Side-chain replacements in a nanobody against an N-acetyltransferase

The target was an N-acetyltransferase from an Actinomycetes bacterium, possibly one domain of it: MTQAEQVQHVPERSRFELACTGGPAVLTYVRTGDRVVLDHTLVPAACEGQGLGSALARAALTWASQEGLVVVPQCWFVRGWIERHHGEIALTTA

The starting binder was this nanobody: QVQLVESGGGLVQAGGSLRLSCTASGYTFSILLMAWYRQAPGKERELVAAIYRDGYPYYADSVKGRFTISRDNTKNTVSLQMDSLKPEDTAVYYCNALVDDRARRKNRYFWGQGTQVTVSS

In silico complex, binder last:
Amino acid sequence: MTQAEQVQHVPERSRFELACTGGPAVLTYVRTGDRVVLDHTLVPAACEGQGLGSALARAALTWASQEGLVVVPQCWFVRGWIERHHGEIALTTA
Amino acid sequence: QVQLVESGGGLVQAGGSLRLSCTASGYTFSILLMAWYRQAPGKERELVAAIYRDGYPYYADSVKGRFTISRDNTKNTVSLQMDSLKPEDTAVYYCNALVDDRARRKNRYFWGQGTQVTVSS
Repeated sequence: MTQAEQVQHVPERSRFELACTGGPAVLTYVRTGDRVVLDHTLVPAACEGQGLGSALARAALTWASQEGLVVVPQCWFVRGWIERHHGEIALTTA
Repeated sequence: QVQLVESGGGLVQAGGSLRLSCTASGYTFSILLMAWYRQAPGKERELVAAIYRDGYPYYADSVKGRFTISRDNTKNTVSLQMDSLKPEDTAVYYCNALVDDRARRKNRYFWGQGTQVTVSS
């Protein structure tokens, strides 16, 4: 079972969550219509270096692709993730 | 760069209360996440509570209902109200901050030096 399969989408709080021993890692967003701004990726210090940020980004971008959203990758981590994984997920970015 | 200064530790009887405070100082950083960790002798450092930028708190199971984390973004201060203290809460408590370092284009972690909390029977 991959870490990406453990990511929980919490739309009532506009974020994705992933449990870790040092507390949940999260990716937050702001959605307006068909546009979504991915603004922060937050990994607790105790869970750094375990791929949690990558799992959160993959889940959020997969969701945005499936919903047909225009993605604004305001978060530095997500922007870099998209560049490193170019072509893996069909995205419309702004 | 960012400096974290803890206060409020000490010796207290079981069932008592303490309030820890941590103030972050430094220039030009957005603080994304503030947290308290603790480490007892012979044990690994563990999360106690965290508070996200929007004010949403997270607590370790062992402290839920007894501890309350709060954050004042205008003063860059995080506080931990610790009620119904038990001897098992004895540890060094560390303040931690995750900051958005725009100059380095990455998030960075900062740690305080720790404050001792001792809960006697």

The site took in target strands carrying Arg15, Glu17, Val26 and Asp39 to Leu42, loops containing Arg13, Gly22 to Pro24, Val43 to Glu48 and Gln74, and the helical residues Trp76 and Arg79. Numbering is sequential along each chain and follows no antibody scheme. All structures and binding effects described here were computed, and none was measured.

The first round made p.Tyr58Val/p.Arg102Val in the starting design. The binder's Tyr58, in CDR2, lay against target Pro24, while Arg102, in CDR3, had no lasting partner. The pair ranked worse, and no reliable binding mode emerged. Aromatic rings sit well against proline, so losing that contact may have hurt, but the two replacements could not be separated.

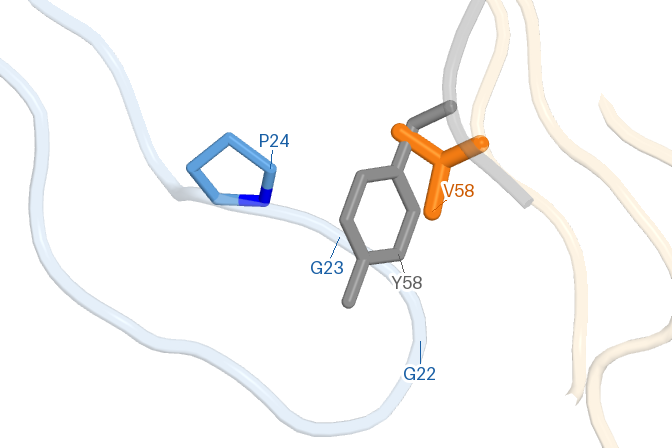
The p.Tyr58Val replacement near target Gly22, Gly23 and Pro24, with the old side chain in gray, the new one in orange and target residues in blue. Here and below, any dashes link polar atoms that lie close in one sampled model; only those that persist from model to model count as bonds in the text.

Round two tried p.Tyr109Asp. In the binder's CDR3, Tyr109 hydrogen-bonded to the backbone of target Val43 and rested against Val43, Ala45 and Glu48. The variant came out behind in the prediction and could not be placed with confidence. Aspartate probably offered too little surface to this loop while bringing a negative charge near Glu48.

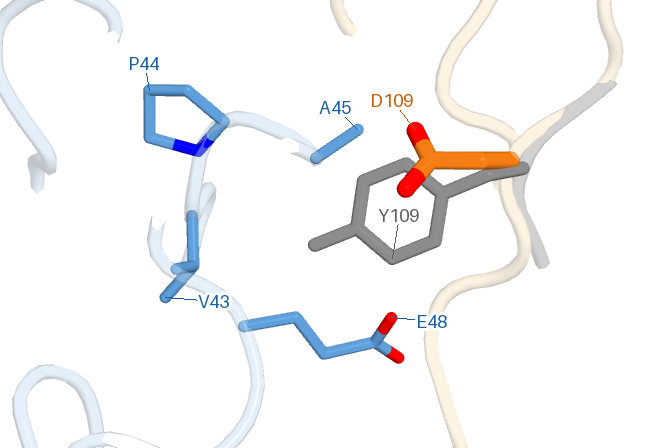
The p.Tyr109Asp variant laid onto the earlier design's pose, beside target Val43, Pro44, Ala45 and Glu48.

Next came p.Tyr56Arg/p.Tyr109Thr, altering the same CDR3 tyrosine along with CDR2 Tyr56, which hydrogen-bonded to target Arg13 and leaned on Arg13 and Arg15. The combination was computed to be unfavorable, with no dependable pose. An arginine facing target arginines could be repelled, and threonine lacks tyrosine's reach, so either might have been responsible.

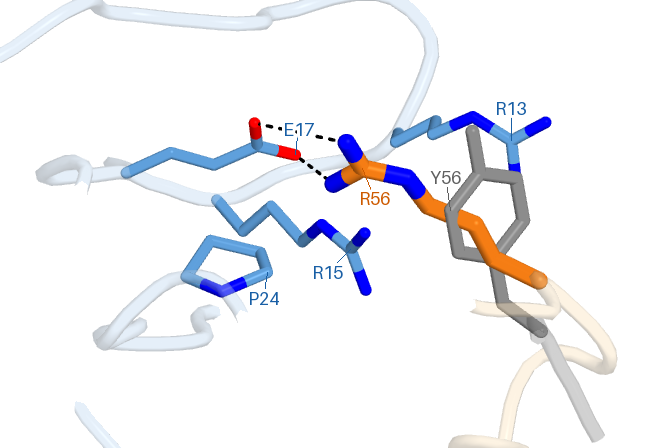
The p.Tyr56Arg replacement with target Arg13, Arg15, Glu17 and Pro24.

In round four, p.Arg53Ile/p.Tyr58Val replaced a CDR2 arginine that only grazed target His40, together with the ring against Pro24. This ranked worse than the running best, and its docking was uncertain. Both pairs containing Val58 had now fallen behind, which cast suspicion on it without isolating it.

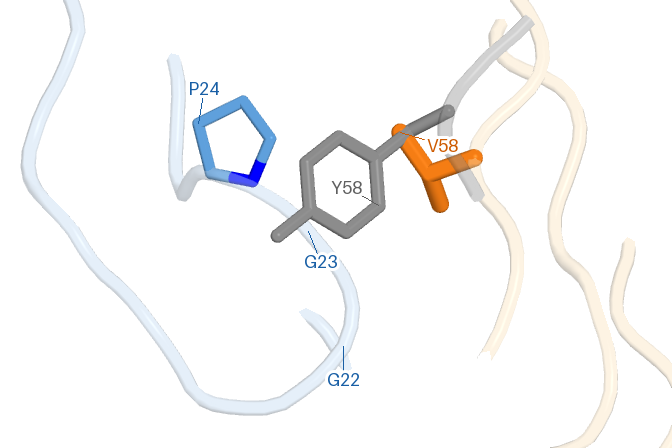
The p.Tyr58Val replacement beside target Gly22, Gly23 and Pro24.

Round five made p.Arg102Lys, at the CDR3 position that lacked a regular target contact. The ranking was essentially unchanged, and the starting design stayed in place. Lysine found no lasting partner either, although binder Tyr52 picked up a contact with target Pro24. Exchanging one unengaged positive side chain for another apparently mattered little.

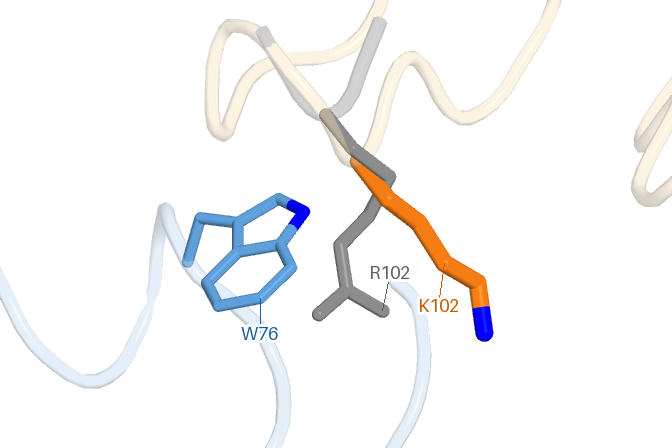
The p.Arg102Lys replacement, shown with target Trp76.

Round six, p.Tyr56Val/p.Tyr58Glu, exchanged the CDR2 rings that met target Arg13, Arg15 and Pro24. It came out behind in the prediction, without a trustworthy model of the complex. Glutamate might seem suited to the nearby arginines, but any such attraction apparently failed to make up for removing both aromatic surfaces.

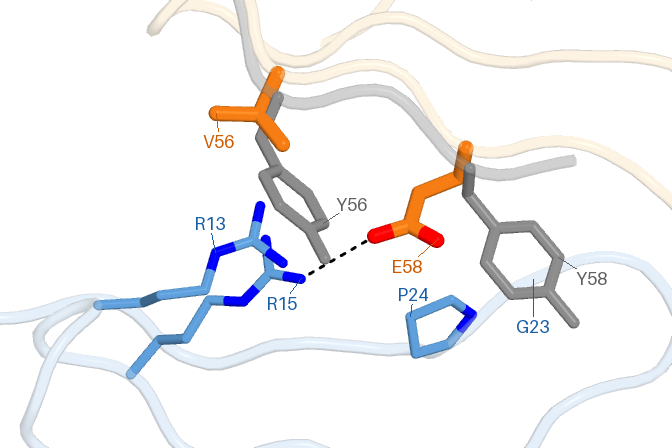
The p.Tyr56Val/p.Tyr58Glu replacements with target Arg13, Arg15, Gly23 and Pro24.

With p.Tyr109Val, round seven returned to the tyrosine lying along target Val43, Ala45 and Glu48. The replacement was computed to be unfavorable and left the binder's placement unresolved. Since valine is uncharged, repulsion from Glu48 could not be the whole story at this position. The ring's size and hydrogen-bonding ability probably counted too.

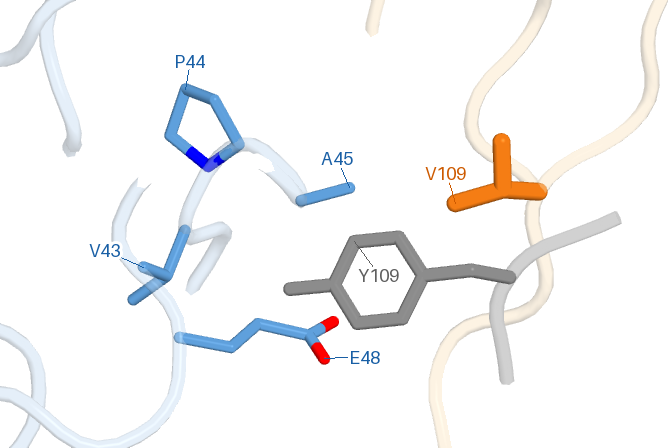
The p.Tyr109Val replacement beside target Val43, Pro44, Ala45 and Glu48.

Round eight introduced p.Arg105Glu/p.Lys106Arg in CDR3, where Arg105 lay against target Trp76 and Lys106 made no consistent contact. The pair ranked far better and became the running best. Glu105 kept the contact with Trp76, and Arg106 just brushed that ring. Elsewhere, binder Asp100 gained a hydrogen bond to target His40, and binder Asn107 gained one to the backbone of Val43. Reversing a charge near target Arg79 may have helped the loop settle, though neither replacement was tested alone.

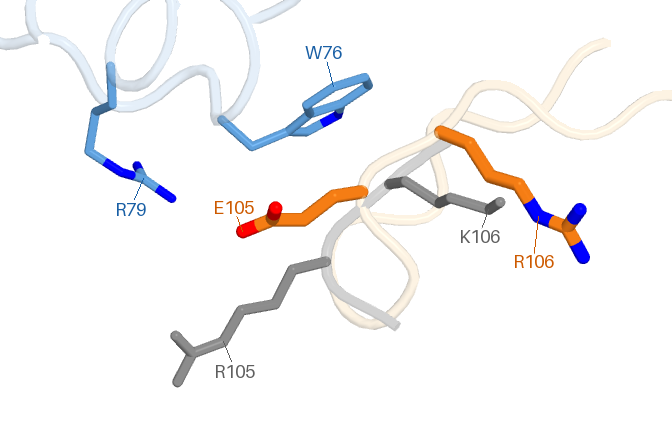
The p.Arg105Glu/p.Lys106Arg replacements with target Trp76 and Arg79.

On that background, round nine made p.Asp54Tyr/p.Leu98Asn. Binder Asp54, in CDR2, formed a salt bridge with target Arg15, and Leu98, in CDR3, sat against target Leu42. The variant came out far behind in the prediction, with no convincing pose. It had given up a charge pair and put a polar amide against a hydrophobic residue, and either could have been costly.

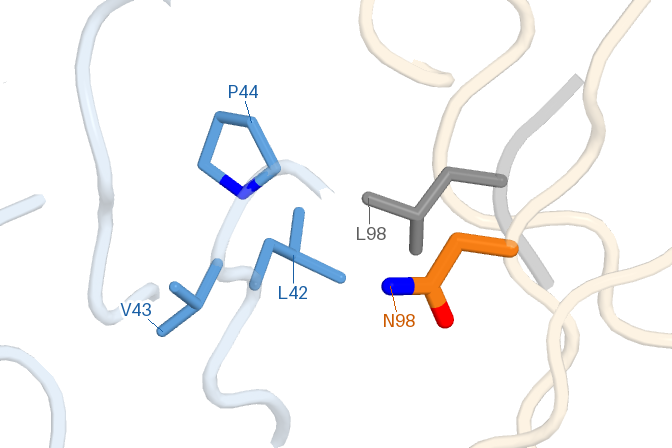
The p.Leu98Asn replacement near target Leu42, Val43 and Pro44.

Round ten tested p.Tyr56Leu, replacing a ring that in the running best simply rested on target Arg13. It ranked worse. Leu56 reached both Arg13 and Arg15, and binder Tyr58 added a contact with target Gly23, so lost contacts did not explain the result. An aromatic face may suit arginine's flat, charged group better than an aliphatic side chain does.

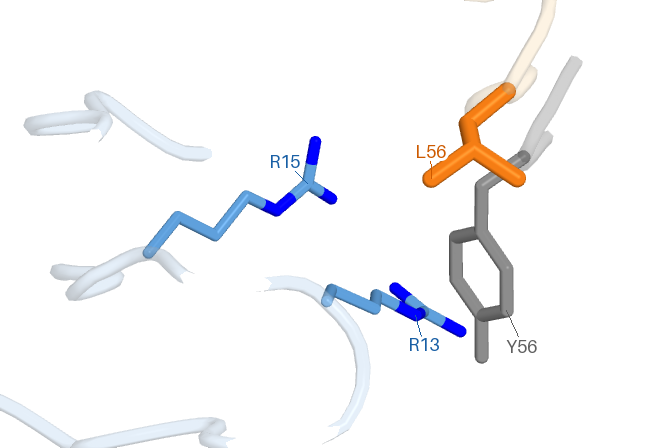
The p.Tyr56Leu replacement with target Arg13 and Arg15.

Round eleven moved to CDR1 with p.Leu33Tyr, where the leucine had no persistent contact with the target. This was computed to be favorable and was carried forward. Tyr33 hydrogen-bonded to the backbone of target Gly22 and lay against Leu42 and Pro44. Binder Tyr52 and Tyr58 gained contacts with Pro24 and Gly23, respectively, while Tyr109 stopped resting on Val43 but kept its hydrogen bond. The longer side chain seemed to bridge two target loops that leucine had left unengaged.

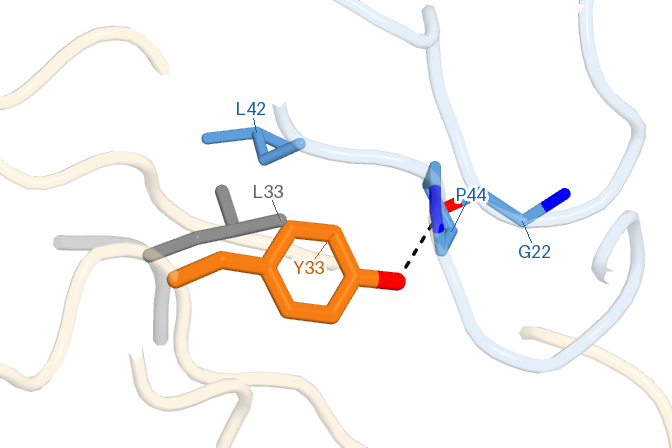
The p.Leu33Tyr replacement among target Gly22, Leu42 and Pro44.

In round twelve, p.Tyr52Phe removed the hydroxyl from a CDR2 residue that hydrogen-bonded to the backbone of target Pro24 and touched Pro24, Val26 and Leu42. The design came out behind in the prediction. Phe52 lay against Arg15, Pro24 and Val26, without the hydrogen bond or the Leu42 contact. Binder Tyr33 lost its hold on Gly22 and Pro44, while framework Tyr37 bonded to the Gly22 backbone instead. The hydroxyl had probably helped keep this whole patch in register.

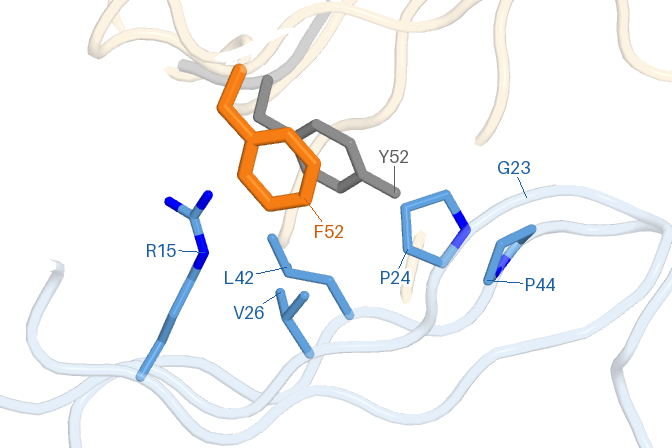
The p.Tyr52Phe replacement with target Arg15, Gly23, Pro24, Val26, Leu42 and Pro44.

Round thirteen tried p.Tyr109His. By then the tyrosine bonded to the target's Val43 backbone and covered Pro44, Ala45 and Glu48. Histidine ranked far worse. It retained the backbone bond and the contacts with Pro44 and Ala45, and it hydrogen-bonded to Glu48, but binder Asn107 lost its bond to Val43. The smaller, more polar ring may have supported the neighboring CDR3 residues less well, although the contacts only partly explained so large a drop.

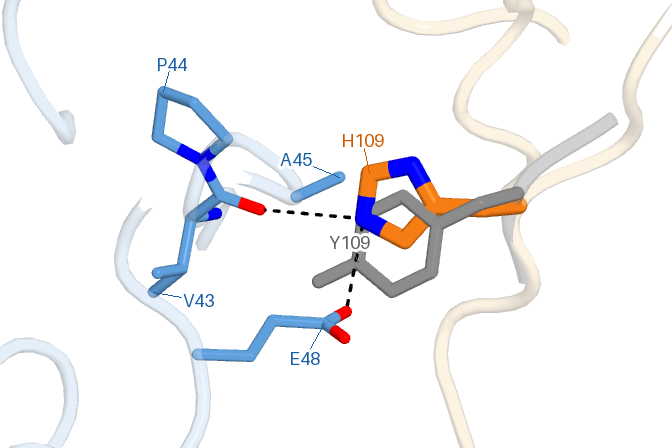
The p.Tyr109His replacement beside target Val43, Pro44, Ala45 and Glu48.

Round fourteen brought p.Tyr109Asp into the current running best, again replacing the ring along target Val43 to Glu48. It was computed to be strongly unfavorable, and no credible pose was found. The gains made elsewhere evidently could not compensate for a short, acidic side chain here.

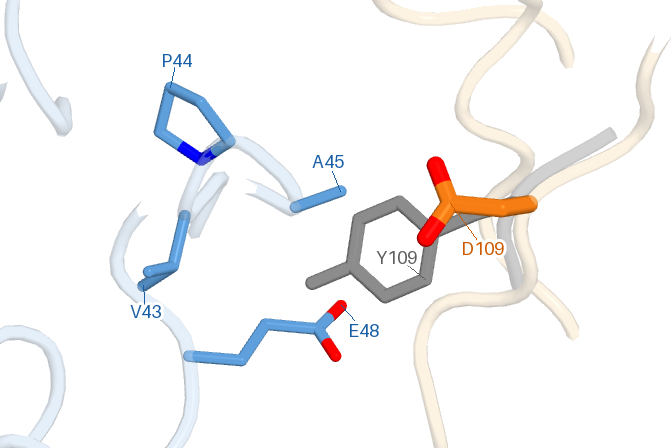
The p.Tyr109Asp replacement with target Val43, Pro44, Ala45 and Glu48.

Round fifteen made p.Leu32Glu, at a CDR1 position in contact with target His40 and Leu42. The variant came out far ahead in the prediction and took over as the running best. Glu32 touched the same residues, with no salt bridge of its own. Binder Tyr58 gained hydrogen bonds to target Arg15 and Glu17, and Asp100 now met Leu42, while the contacts of Tyr52 with Pro24 and of Tyr58 with Gly23 loosened. Glutamate may suit the polar surroundings of His40 while its methylenes still cover Leu42, but the benefit could also have come indirectly from a reseating of the binder.

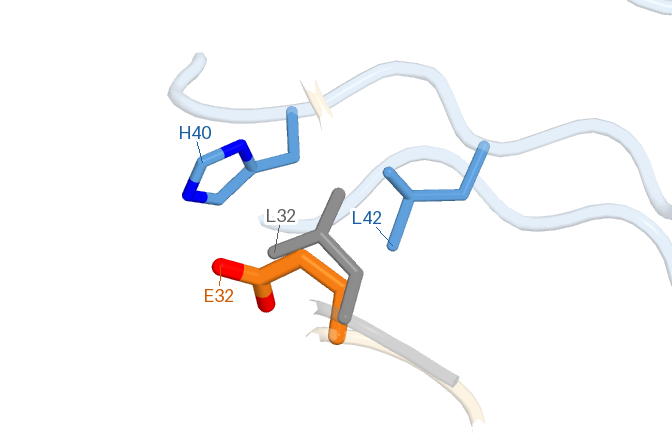
The p.Leu32Glu replacement next to target His40 and Leu42.

In round sixteen, p.Tyr33Arg replaced the CDR1 ring that bonded to the target's Gly22 backbone and lay on Pro44. The result ranked far worse. Arg33 kept the hydrogen bond but not the proline contact, and binder Arg102 lost its bond to the backbone of target Gln74, merely touching that residue instead. Reaching Gly22 was apparently insufficient without a ring against Pro44, and the added charge may also have been unwelcome.

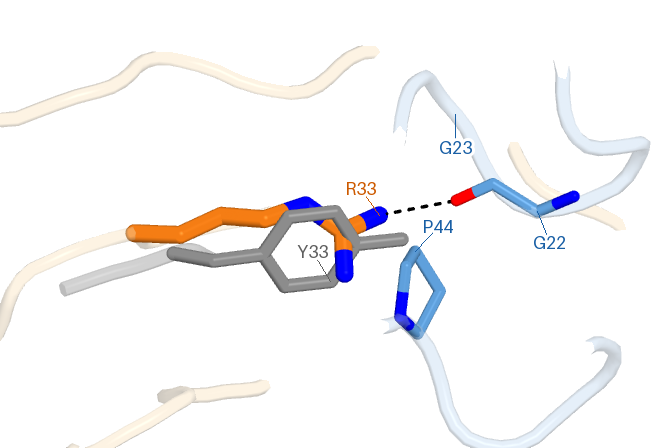
The p.Tyr33Arg replacement with target Gly22, Gly23 and Pro44.

Round seventeen tried p.Arg106Ile, at the CDR3 residue that only skimmed target Trp76. The computed effect was about neutral, so the running best was retained. Ile106 made similarly slight contact, and binder Glu105 formed a salt bridge with target Arg79. This tolerance hinted that Glu105 had been the more important replacement in round eight, without proving it.

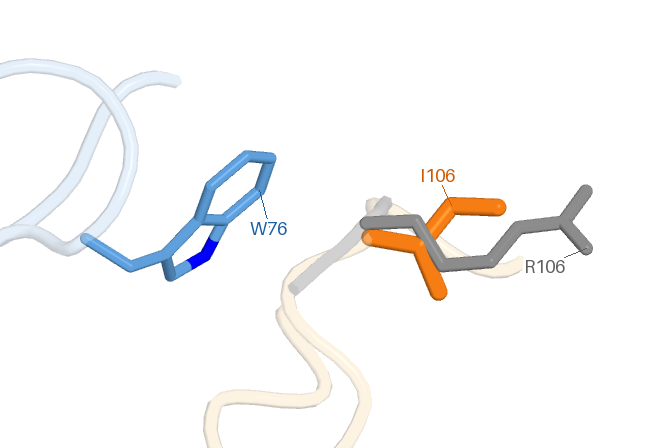
The p.Arg106Ile replacement near target Trp76.

The best design overall was that of round fifteen, carrying p.Leu32Glu/p.Leu33Tyr/p.Arg105Glu/p.Lys106Arg. It ranked far better than the start, and its interface was predicted with confidence.

Its sequence was: QVQLVESGGGLVQAGGSLRLSCTASGYTFSIEYMAWYRQAPGKERELVAAIYRDGYPYYADSVKGRFTISRDNTKNTVSLQMDSLKPEDTAVYYCNALVDDRARERNRYFWGQGTQVTVSS

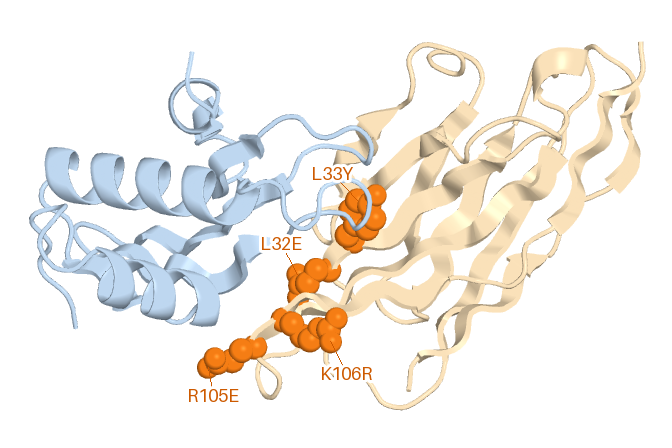
The whole final complex, with the target in pale blue, the binder in pale orange and the side chains that differ from the start as orange spheres.

For this target, the predictions favored binder tyrosines that combined ring contact with a hydrogen bond to exposed backbone: Tyr33 at Gly22 and Pro44, Tyr52 at Pro24 and Val26, and Tyr109 along Val43 to Glu48. They also favored Tyr56 against target Arg13 and glutamate at binder position 32, beside His40 and Leu42. Support came only from paired replacements for binder Glu105 near Trp76 and Arg79, Tyr58 on Pro24, Asp54 opposite Arg15 and Leu98 on Leu42. In the final model, binder Asp100, Arg102 and Asn107 supplied further hydrogen bonds, while position 106 appeared tolerant. The changes to avoid, as computed, were shrinking the tyrosines, removing the hydroxyl at 52 and putting a charge at 33 or 109, since even variants that kept a hydrogen bond fell behind when the tyrosine ring was gone.